Editing a nanobody against ribosomal protein uL18

The starting design is a 120-residue nanobody that lies against a patch of loops, strands and a helix end on large ribosomal subunit protein uL18 from Candidatus Berkelbacteria. All the structures and outcomes here are computed predictions, and none has been measured.

Target sequence: MYQVPNRTTKRLARVRRIRAKLQGTAMRPRLSVHRSLTTLSAQLINDELGQTILAADSRGLTGKPVEKATLLGKKLADLAKTAGVAQIVFDRRGYKYHGQISSLATALRANGLEF

Starting nanobody: QVQLVESGGGLVQAGGSLRLSCAASGSTSNIKLMGWYRQAPGKQREVVATSLLSIPEQYADSVKGRFTISRDNDKNTVDLQMNNLKPEDTADYYCRAESGGYGIPIRGYWGQGTQVTVSS

Predicted structure:
Amino acid sequence: MYQVPNRTTKRLARVRRIRAKLQGTAMRPRLSVHRSLTTLSAQLINDELGQTILAADSRGLTGKPVEKATLLGKKLADLAKTAGVAQIVFDRRGYKYHGQISSLATALRANGLEF
Amino acid sequence: QVQLVESGGGLVQAGGSLRLSCAASGSTSNIKLMGWYRQAPGKQREVVATSLLSIPEQYADSVKGRFTISRDNDKNTVDLQMNNLKPEDTADYYCRAESGGYGIPIRGYWGQGTQVTVSS
Repeated sequence: MYQVPNRTTKRLARVRRIRAKLQGTAMRPRLSVHRSLTTLSAQLINDELGQTILAADSRGLTGKPVEKATLLGKKLADLAKTAGVAQIVFDRRGYKYHGQISSLATALRANGLEF
Repeated sequence: QVQLVESGGGLVQAGGSLRLSCAASGSTSNIKLMGWYRQAPGKQREVVATSLLSIPEQYADSVKGRFTISRDNDKNTVDLQMNNLKPEDTADYYCRAESGGYGIPIRGYWGQGTQVTVSS
């Protein structure tokens, strides 16, 4: 029998709905951002499988931190296009939406990613 | 409108093999992703393997090395070769297709499923 128990199912459904706001899939992966003292990086993640589709970082890019973030956004968008990805879930991981993070998001959108 | 028809399910002993097949028909020109999901009794549906154009196929950790997804984009078919089957692979297996992207809304389609039972 494939029926799920009623009470446990309702609680699990609520947890799934909350997580689904940030959950990436193969066609709409989650873009997860990491910022260190010297490097901005991001991954496109398929959360259904717990696997990274592609990643890039700001090493080797030149300019001020926000200029590097803009260049990283172009780089990620180009890689995503090559991989057949047009939509993402943007996961800023608690970073404030300004500076490098906002520059990255702006560049991703300007280069054709939908979120 | 996309219709998905699965075949190849059945009863098999542990250690055995089965090959599932899925054919897509209808408005198939915008299908980007094809894959296999499964639902065991009392569990939620889970992804088994996916094939999205332009990237390597991805597999659930529990099936890596045992299952192989293959896809024919000209025929719009996707197969799942399942080797070294275990009782925990017992489930209803569902074909899924997703279409859209690039300004077109993503839509998902499911087949009706094919039952796989692995006896110990």

Numbering runs sequentially along each chain, with no antibody scheme. The nanobody's CDR1 and CDR3 loops gather around target Met27, and CDR3 also reaches Ala86, Gln87 and Glu114. CDR2 stretches from target Ala26 to Ala83 and the strand holding Gln51 and Ile53, while framework Tyr37 and Val47 meet target Glu48 and Leu49. Each design edits the parent, the best sequence so far, and edited positions always belong to the nanobody.

The first design changes Tyr59 to His in CDR2 and Gly103 to Asp in CDR3, and it is far inferior by the score. Both original residues hydrogen-bond through their backbones, to target Gln51 and Glu114 respectively. Aspartate may be repelled by that glutamate, but there is no reliable pose to check this against.

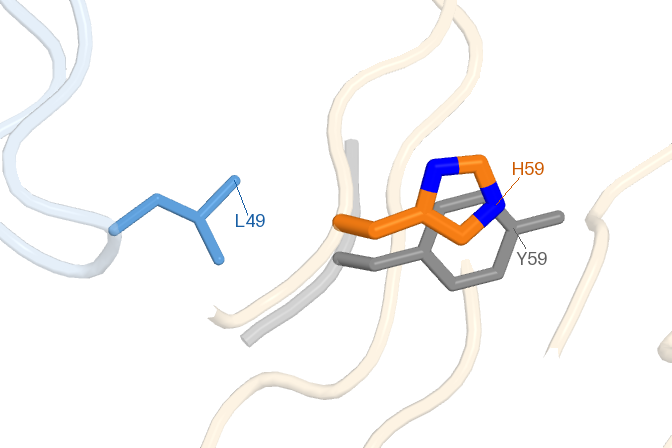
Tyr59 to His near target Leu49, with the old side chain gray, the new one orange and target residues blue. Only one of the repeated predictions is pictured each time, with dashes for its possible hydrogen bonds; the text counts only contacts that most of the models share.

With Glu98 to Ile and Gly101 to Tyr, both in CDR3, the design comes out far behind in the prediction. In the parent, Glu98 rests on target Met27 and Gly101 grazes Ala86. Isoleucine looks a natural partner for methionine, yet the nanobody finds no dependable placement, leaving the cause open.

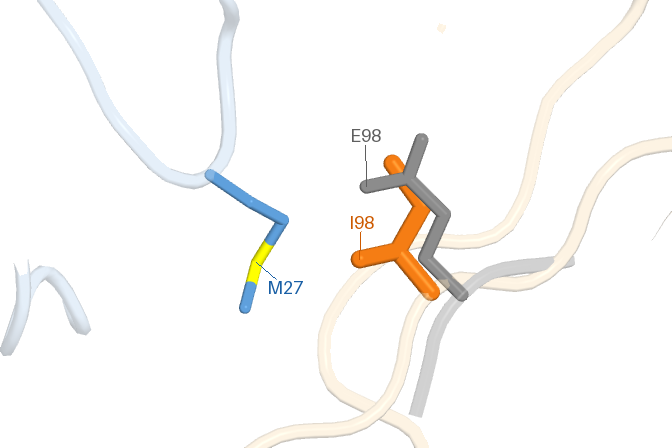
Glu98 to Ile beside target Met27.

Leu52 to His in CDR2, paired with Tyr102 to Ile in CDR3, has a negative predicted effect. Leu52 had covered target Ala26 and Met27, and Tyr102 had covered Ala86. Polar histidine may suit that greasy spot poorly, although the new pose is too uncertain to say.

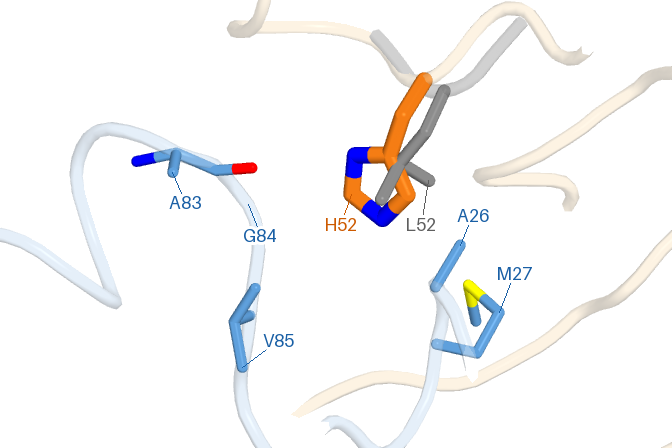
Leu52 to His among target Ala26, Met27, Ala83 and Val85.

Changing only Tyr102 to Trp makes the modelled interaction stronger. The larger ring keeps target Ala86 and extends to Gly84, whose lack of a side chain leaves backbone open to a flat partner. That coverage seems to outweigh a lost hydrogen bond from nanobody Gln58 to target Asn46. This design becomes the parent.

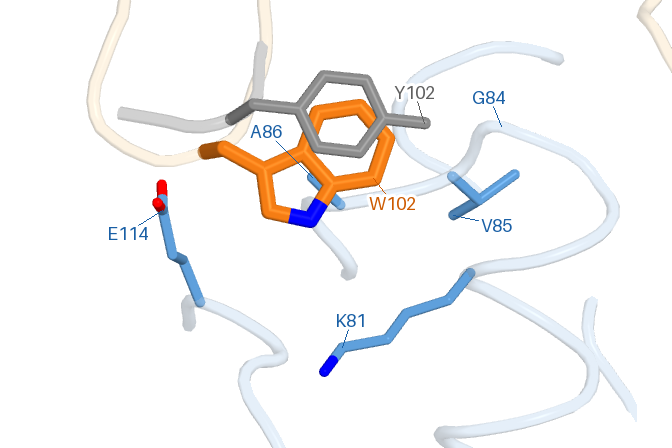
Tyr102 to Trp with target Lys81, Gly84, Val85, Ala86 and Glu114.

The next design takes Leu33 to Glu in CDR1 and Ile55 to Tyr in CDR2, and the predicted effect is strongly negative. Leu33 had leaned on target Met27, and Ile55 on Ile53 and Ala83. A charge and a bulky ring could each disturb these nonpolar contacts, and no trustworthy pose emerges.

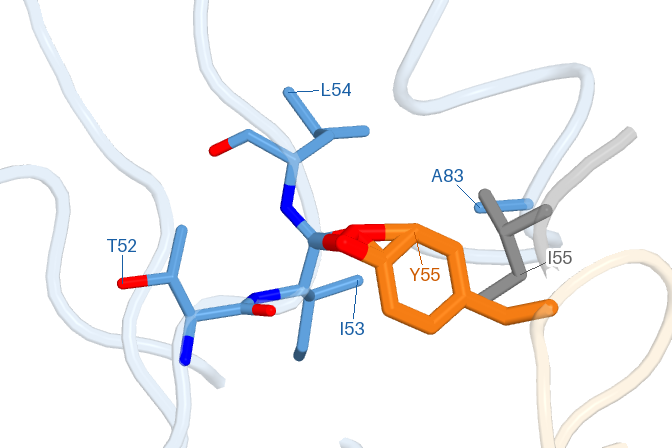
Ile55 to Tyr beside target Ile53, Leu54 and Ala83.

Combining Gln58 to Glu in CDR2 with Glu98 to Ile leaves the design well behind in the prediction. The parent's Gln58 touches target Leu49 and hydrogen-bonds to the backbone of Thr52. Glutamate lacks its amide donor, but the pose is unresolved, and replacing Glu98 over target Met27 could equally be responsible.

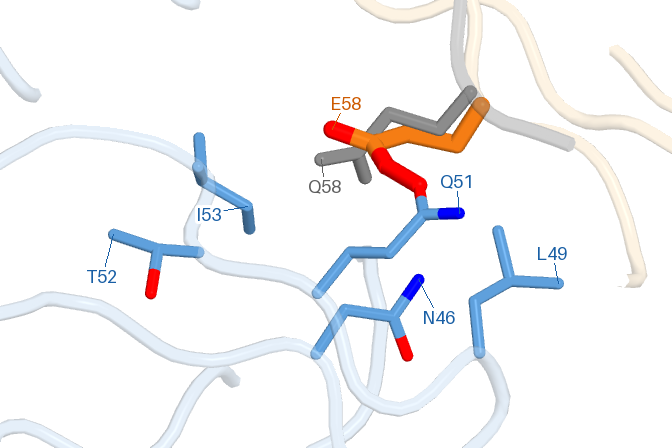
Gln58 to Glu with target Asn46, Leu49, Gln51 and Thr52.

When Leu33 to Pro joins Gly101 to Lys, the modelled interaction gets weaker. Proline still meets target Met27, while lysine finds no lasting partner. Several other contacts rearrange, with nanobody Lys32 shifting from target Met27 to Gly84 and Trp102 leaving Ala86, which may account for the loss.

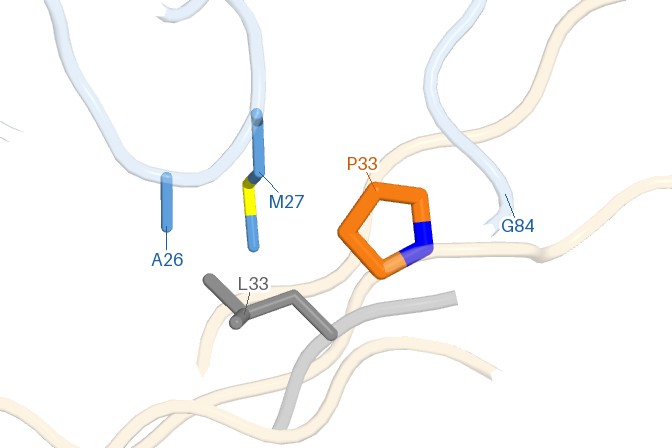
Leu33 to Pro near target Ala26, Met27 and Gly84.

Two neighboring CDR2 edits, Ser54 to Ala and Ile55 to Val, give a design far superior by the score. Alanine gives up serine's hydrogen bond to the backbone of target Thr82 but stays against that residue, and valine keeps Ile53 and Ala83. Nanobody Leu52 gains target Ala26 and Ile53, and Lys32 gains Gly84. Smaller side chains plausibly let the loop settle closer, though neither edit is tested alone. Both pass into the new parent.

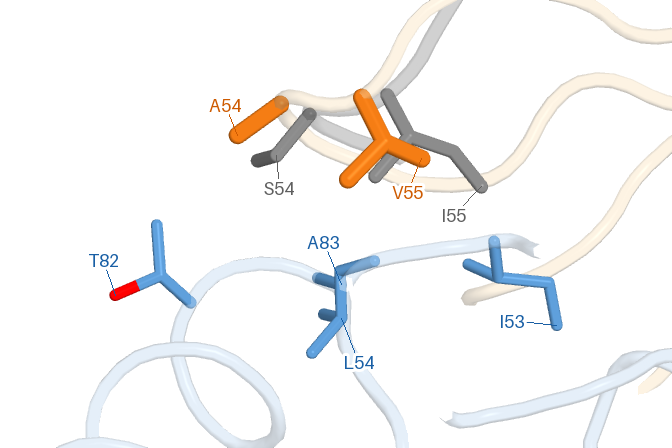
Ile55 to Val and Ser54 to Ala against target Ile53, Leu54, Thr82 and Ala83.

Gly101 to Ala with Trp102 to Leu leaves the prediction about level. The parent's tryptophan spans target Lys81, Gly84, Val85 and Ala86, whereas leucine rests on Gly112, and Ala101 only brushes the surface. A new backbone hydrogen bond from nanobody Ile104 to target Gln87 may help compensate. The parent stays.

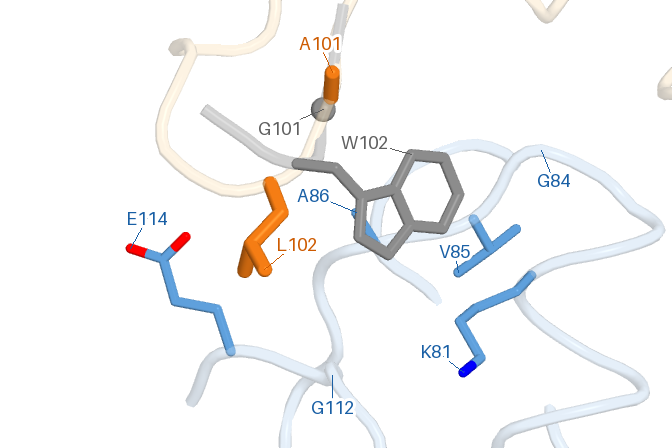
Trp102 to Leu and Gly101 to Ala near target Lys81, Ala86, Gly112 and Glu114.

After Leu52 to Ile and Tyr59 to Gly, the modelled interaction is much weaker. Leu52 had bridged target Ala26 and Ile53, and Tyr59 had bonded to Gln51. Isoleucine branches closer to the backbone and glycine adds flexibility, so either might unsettle CDR2, but no convincing pose shows how.

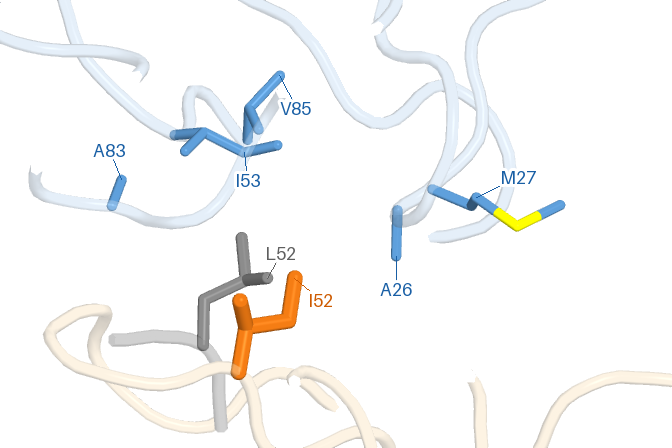
Leu52 to Ile among target Ala26, Met27, Ile53 and Val85.

Leu52 to Met plus Val55 to Leu is far inferior by the score. Methionine trades target Ile53 for Met27, Gly84 and Val85, while Leu55 keeps valine's partners. Nanobody Leu53 loses both its packing and its backbone hydrogen bond with target Ala83, suggesting that the longer side chains push the loop off the helix end.

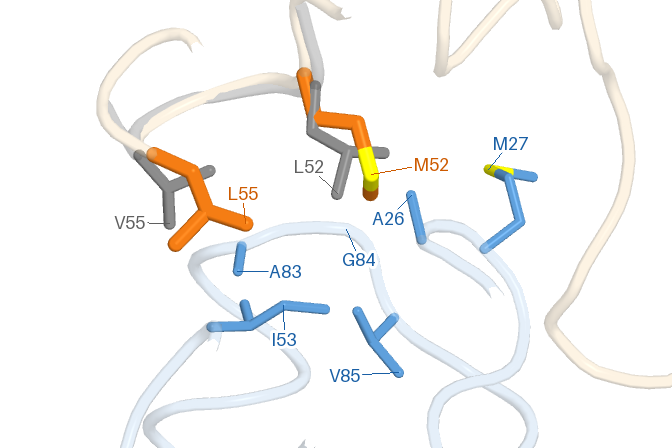
Leu52 to Met and Val55 to Leu near target Ala26, Ile53 and Ala83, with the old binder laid onto the new pose.

For Tyr59 to Phe with Gly101 to Leu, the predicted effect is sharply negative. Phenylalanine preserves the backbone bond to target Gln51, and leucine merely skims Gln87. Nanobody Trp102 slips off target Val85, but CDR3 also gains backbone hydrogen bonds, so the contacts do not explain a drop this large.

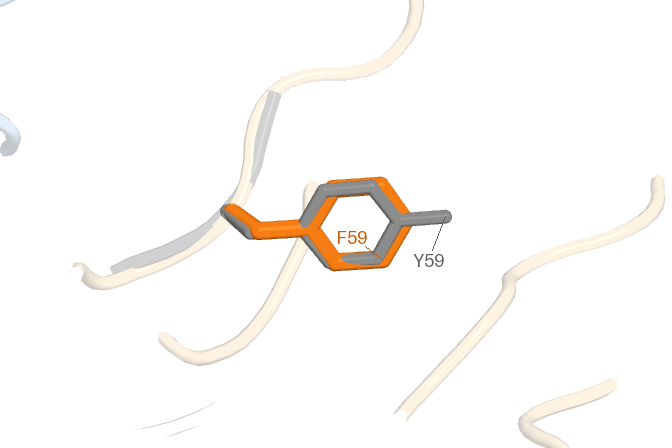
Tyr59 to Phe, with no target residue close enough to draw.

A design carrying Leu33 to Ser and Ala54 to Thr comes out behind in the prediction. Serine holds target Met27 but loses leucine's contact with Ala26. Threonine adds hydrogen bonds to the backbone of target Thr82 and Ala83. Those bonds may not repay the lost nonpolar cover, or the extra bulk may itself be a cost.

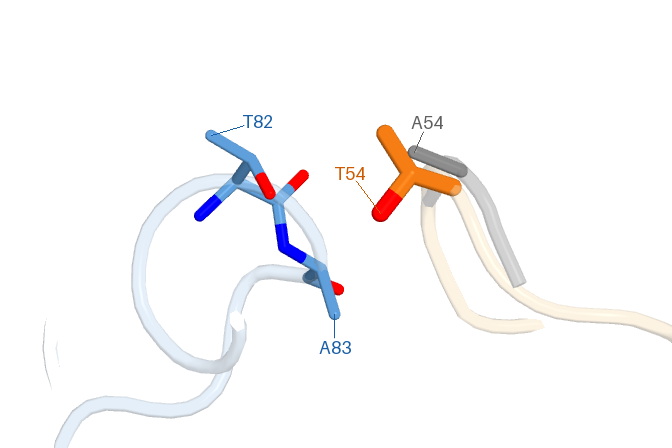
Ala54 to Thr beside target Thr82 and Ala83.

In CDR3, Ser99 to Gly with Ile106 to Met comes out ahead in the prediction. Position 99 hardly touches target Met27 either way. Methionine, longer and more flexible than isoleucine, keeps target Gln87 and also reaches Met27, while nanobody Trp102 gains a hydrogen bond to the backbone of target Gly112. Glycine may help the loop adjust, so the credit stays with the pair, and both edits enter the parent.

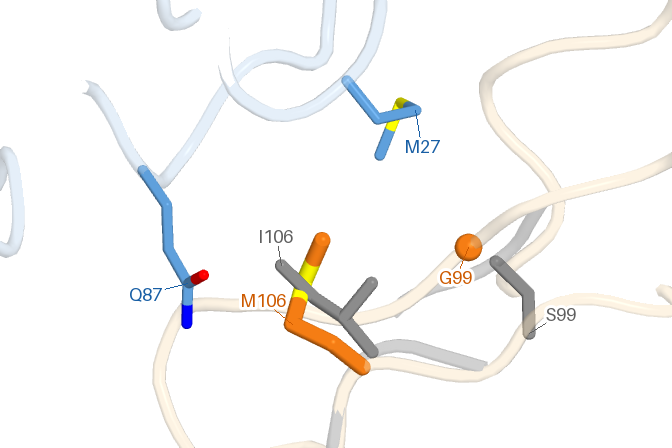
Ile106 to Met and Ser99 to Gly with target Met27 and Gln87.

Val55 to Tyr together with Trp102 to Tyr makes the modelled interaction far weaker. Tyr55 leaves target Ile53 for Leu54, Ala83 and the backbone of Leu79, and nanobody Leu53 again loses its backbone bond to Ala83. Tyr102 bonds to the backbone of target Val85 but gives up Gly84, Gly112 and Glu114. Either disruption could matter.

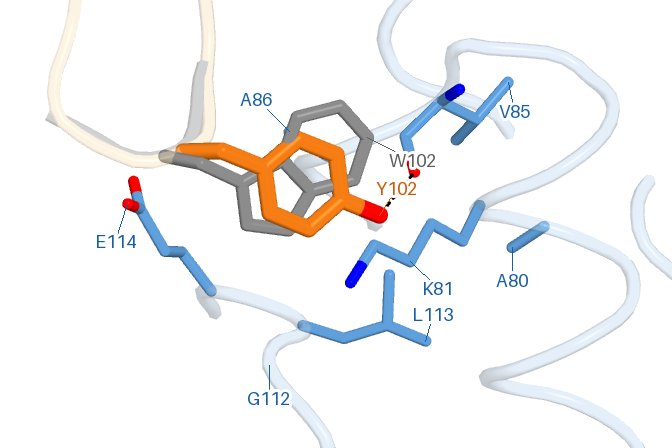
Trp102 to Tyr with target Lys81, Val85, Ala86, Gly112 and Glu114.

The pairing of Leu33 to Val and Val55 to Lys falls far behind in the prediction. Val33 retains target Ala26 and Met27, but Lys55 abandons Ile53 and makes no stable contact. A long, charged side chain at this nonpolar site is the likelier culprit, though the edits are not separated.

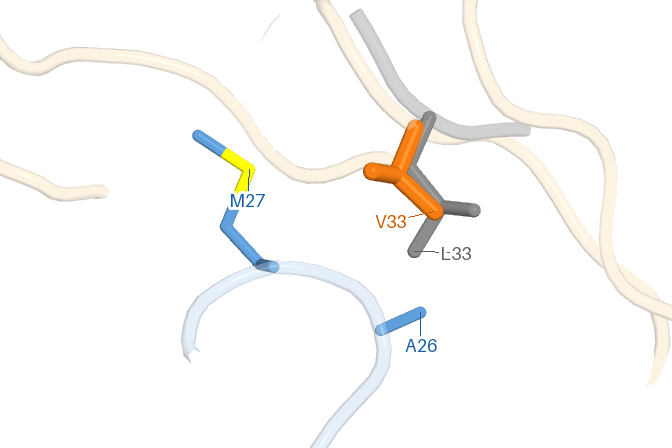
Leu33 to Val beside target Ala26 and Met27.

On its own, Leu52 to Phe has a strongly negative predicted effect. The ring keeps target Ala26 and Val85 but exchanges Ile53 for Met27 and Gly84. Nanobody Leu53 loses its backbone bond to target Ala83, and Ala54 comes off Thr82. As with methionine, a larger residue appears to gain contacts of its own while displacing its neighbors.

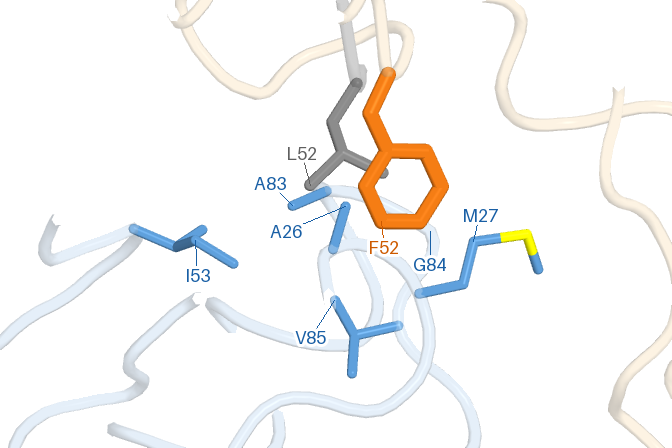
Leu52 to Phe among target Ala26, Met27, Ile53, Ala83, Gly84 and Val85.

The best design overall carries Ser54 to Ala, Ile55 to Val, Ser99 to Gly, Tyr102 to Trp and Ile106 to Met. It is far superior to the start by the score, and its interface is predicted with confidence.

Final nanobody: QVQLVESGGGLVQAGGSLRLSCAASGSTSNIKLMGWYRQAPGKQREVVATSLLAVPEQYADSVKGRFTISRDNDKNTVDLQMNNLKPEDTADYYCRAEGGGWGIPMRGYWGQGTQVTVSS

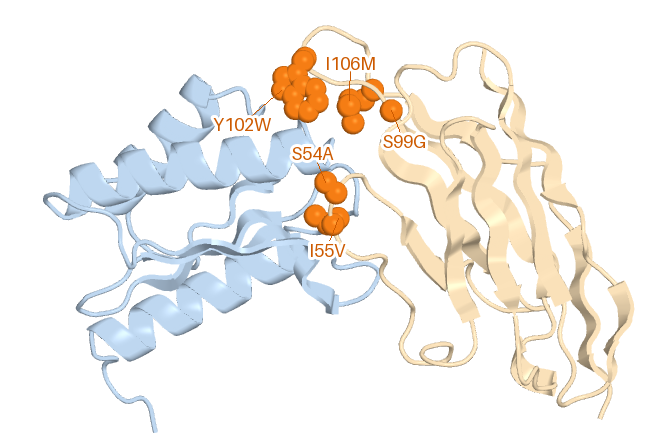
The final complex, with the target pale blue, the binder pale orange and side chains that differ from the start as orange spheres.

Against this target, the predictions favor a compact, nonpolar CDR2: leucine at 52 between target Ala26, Ile53 and Val85, small residues at 54 and 55 against Thr82 and Ile53, and the backbone of nanobody Leu53 bonded to target Ala83. They favor nonpolar cover for target Met27 from Leu33 and Met106, alongside Lys32 and Glu98. Tryptophan at 102 suits the surface around target Gly84 and Ala86, although leucine paired with Ala101 does about as well. Nanobody Tyr37, Gln58 and Tyr59 supply hydrogen bonds to target Glu48, Thr52 and Gln51.

The clearest thing to avoid is extra bulk at nanobody position 52. Designs with large or charged residues at 55 or 101, or with replacements at 33, 58, 59 or 98, also fare worse in the predictions, though that evidence comes entirely from paired edits.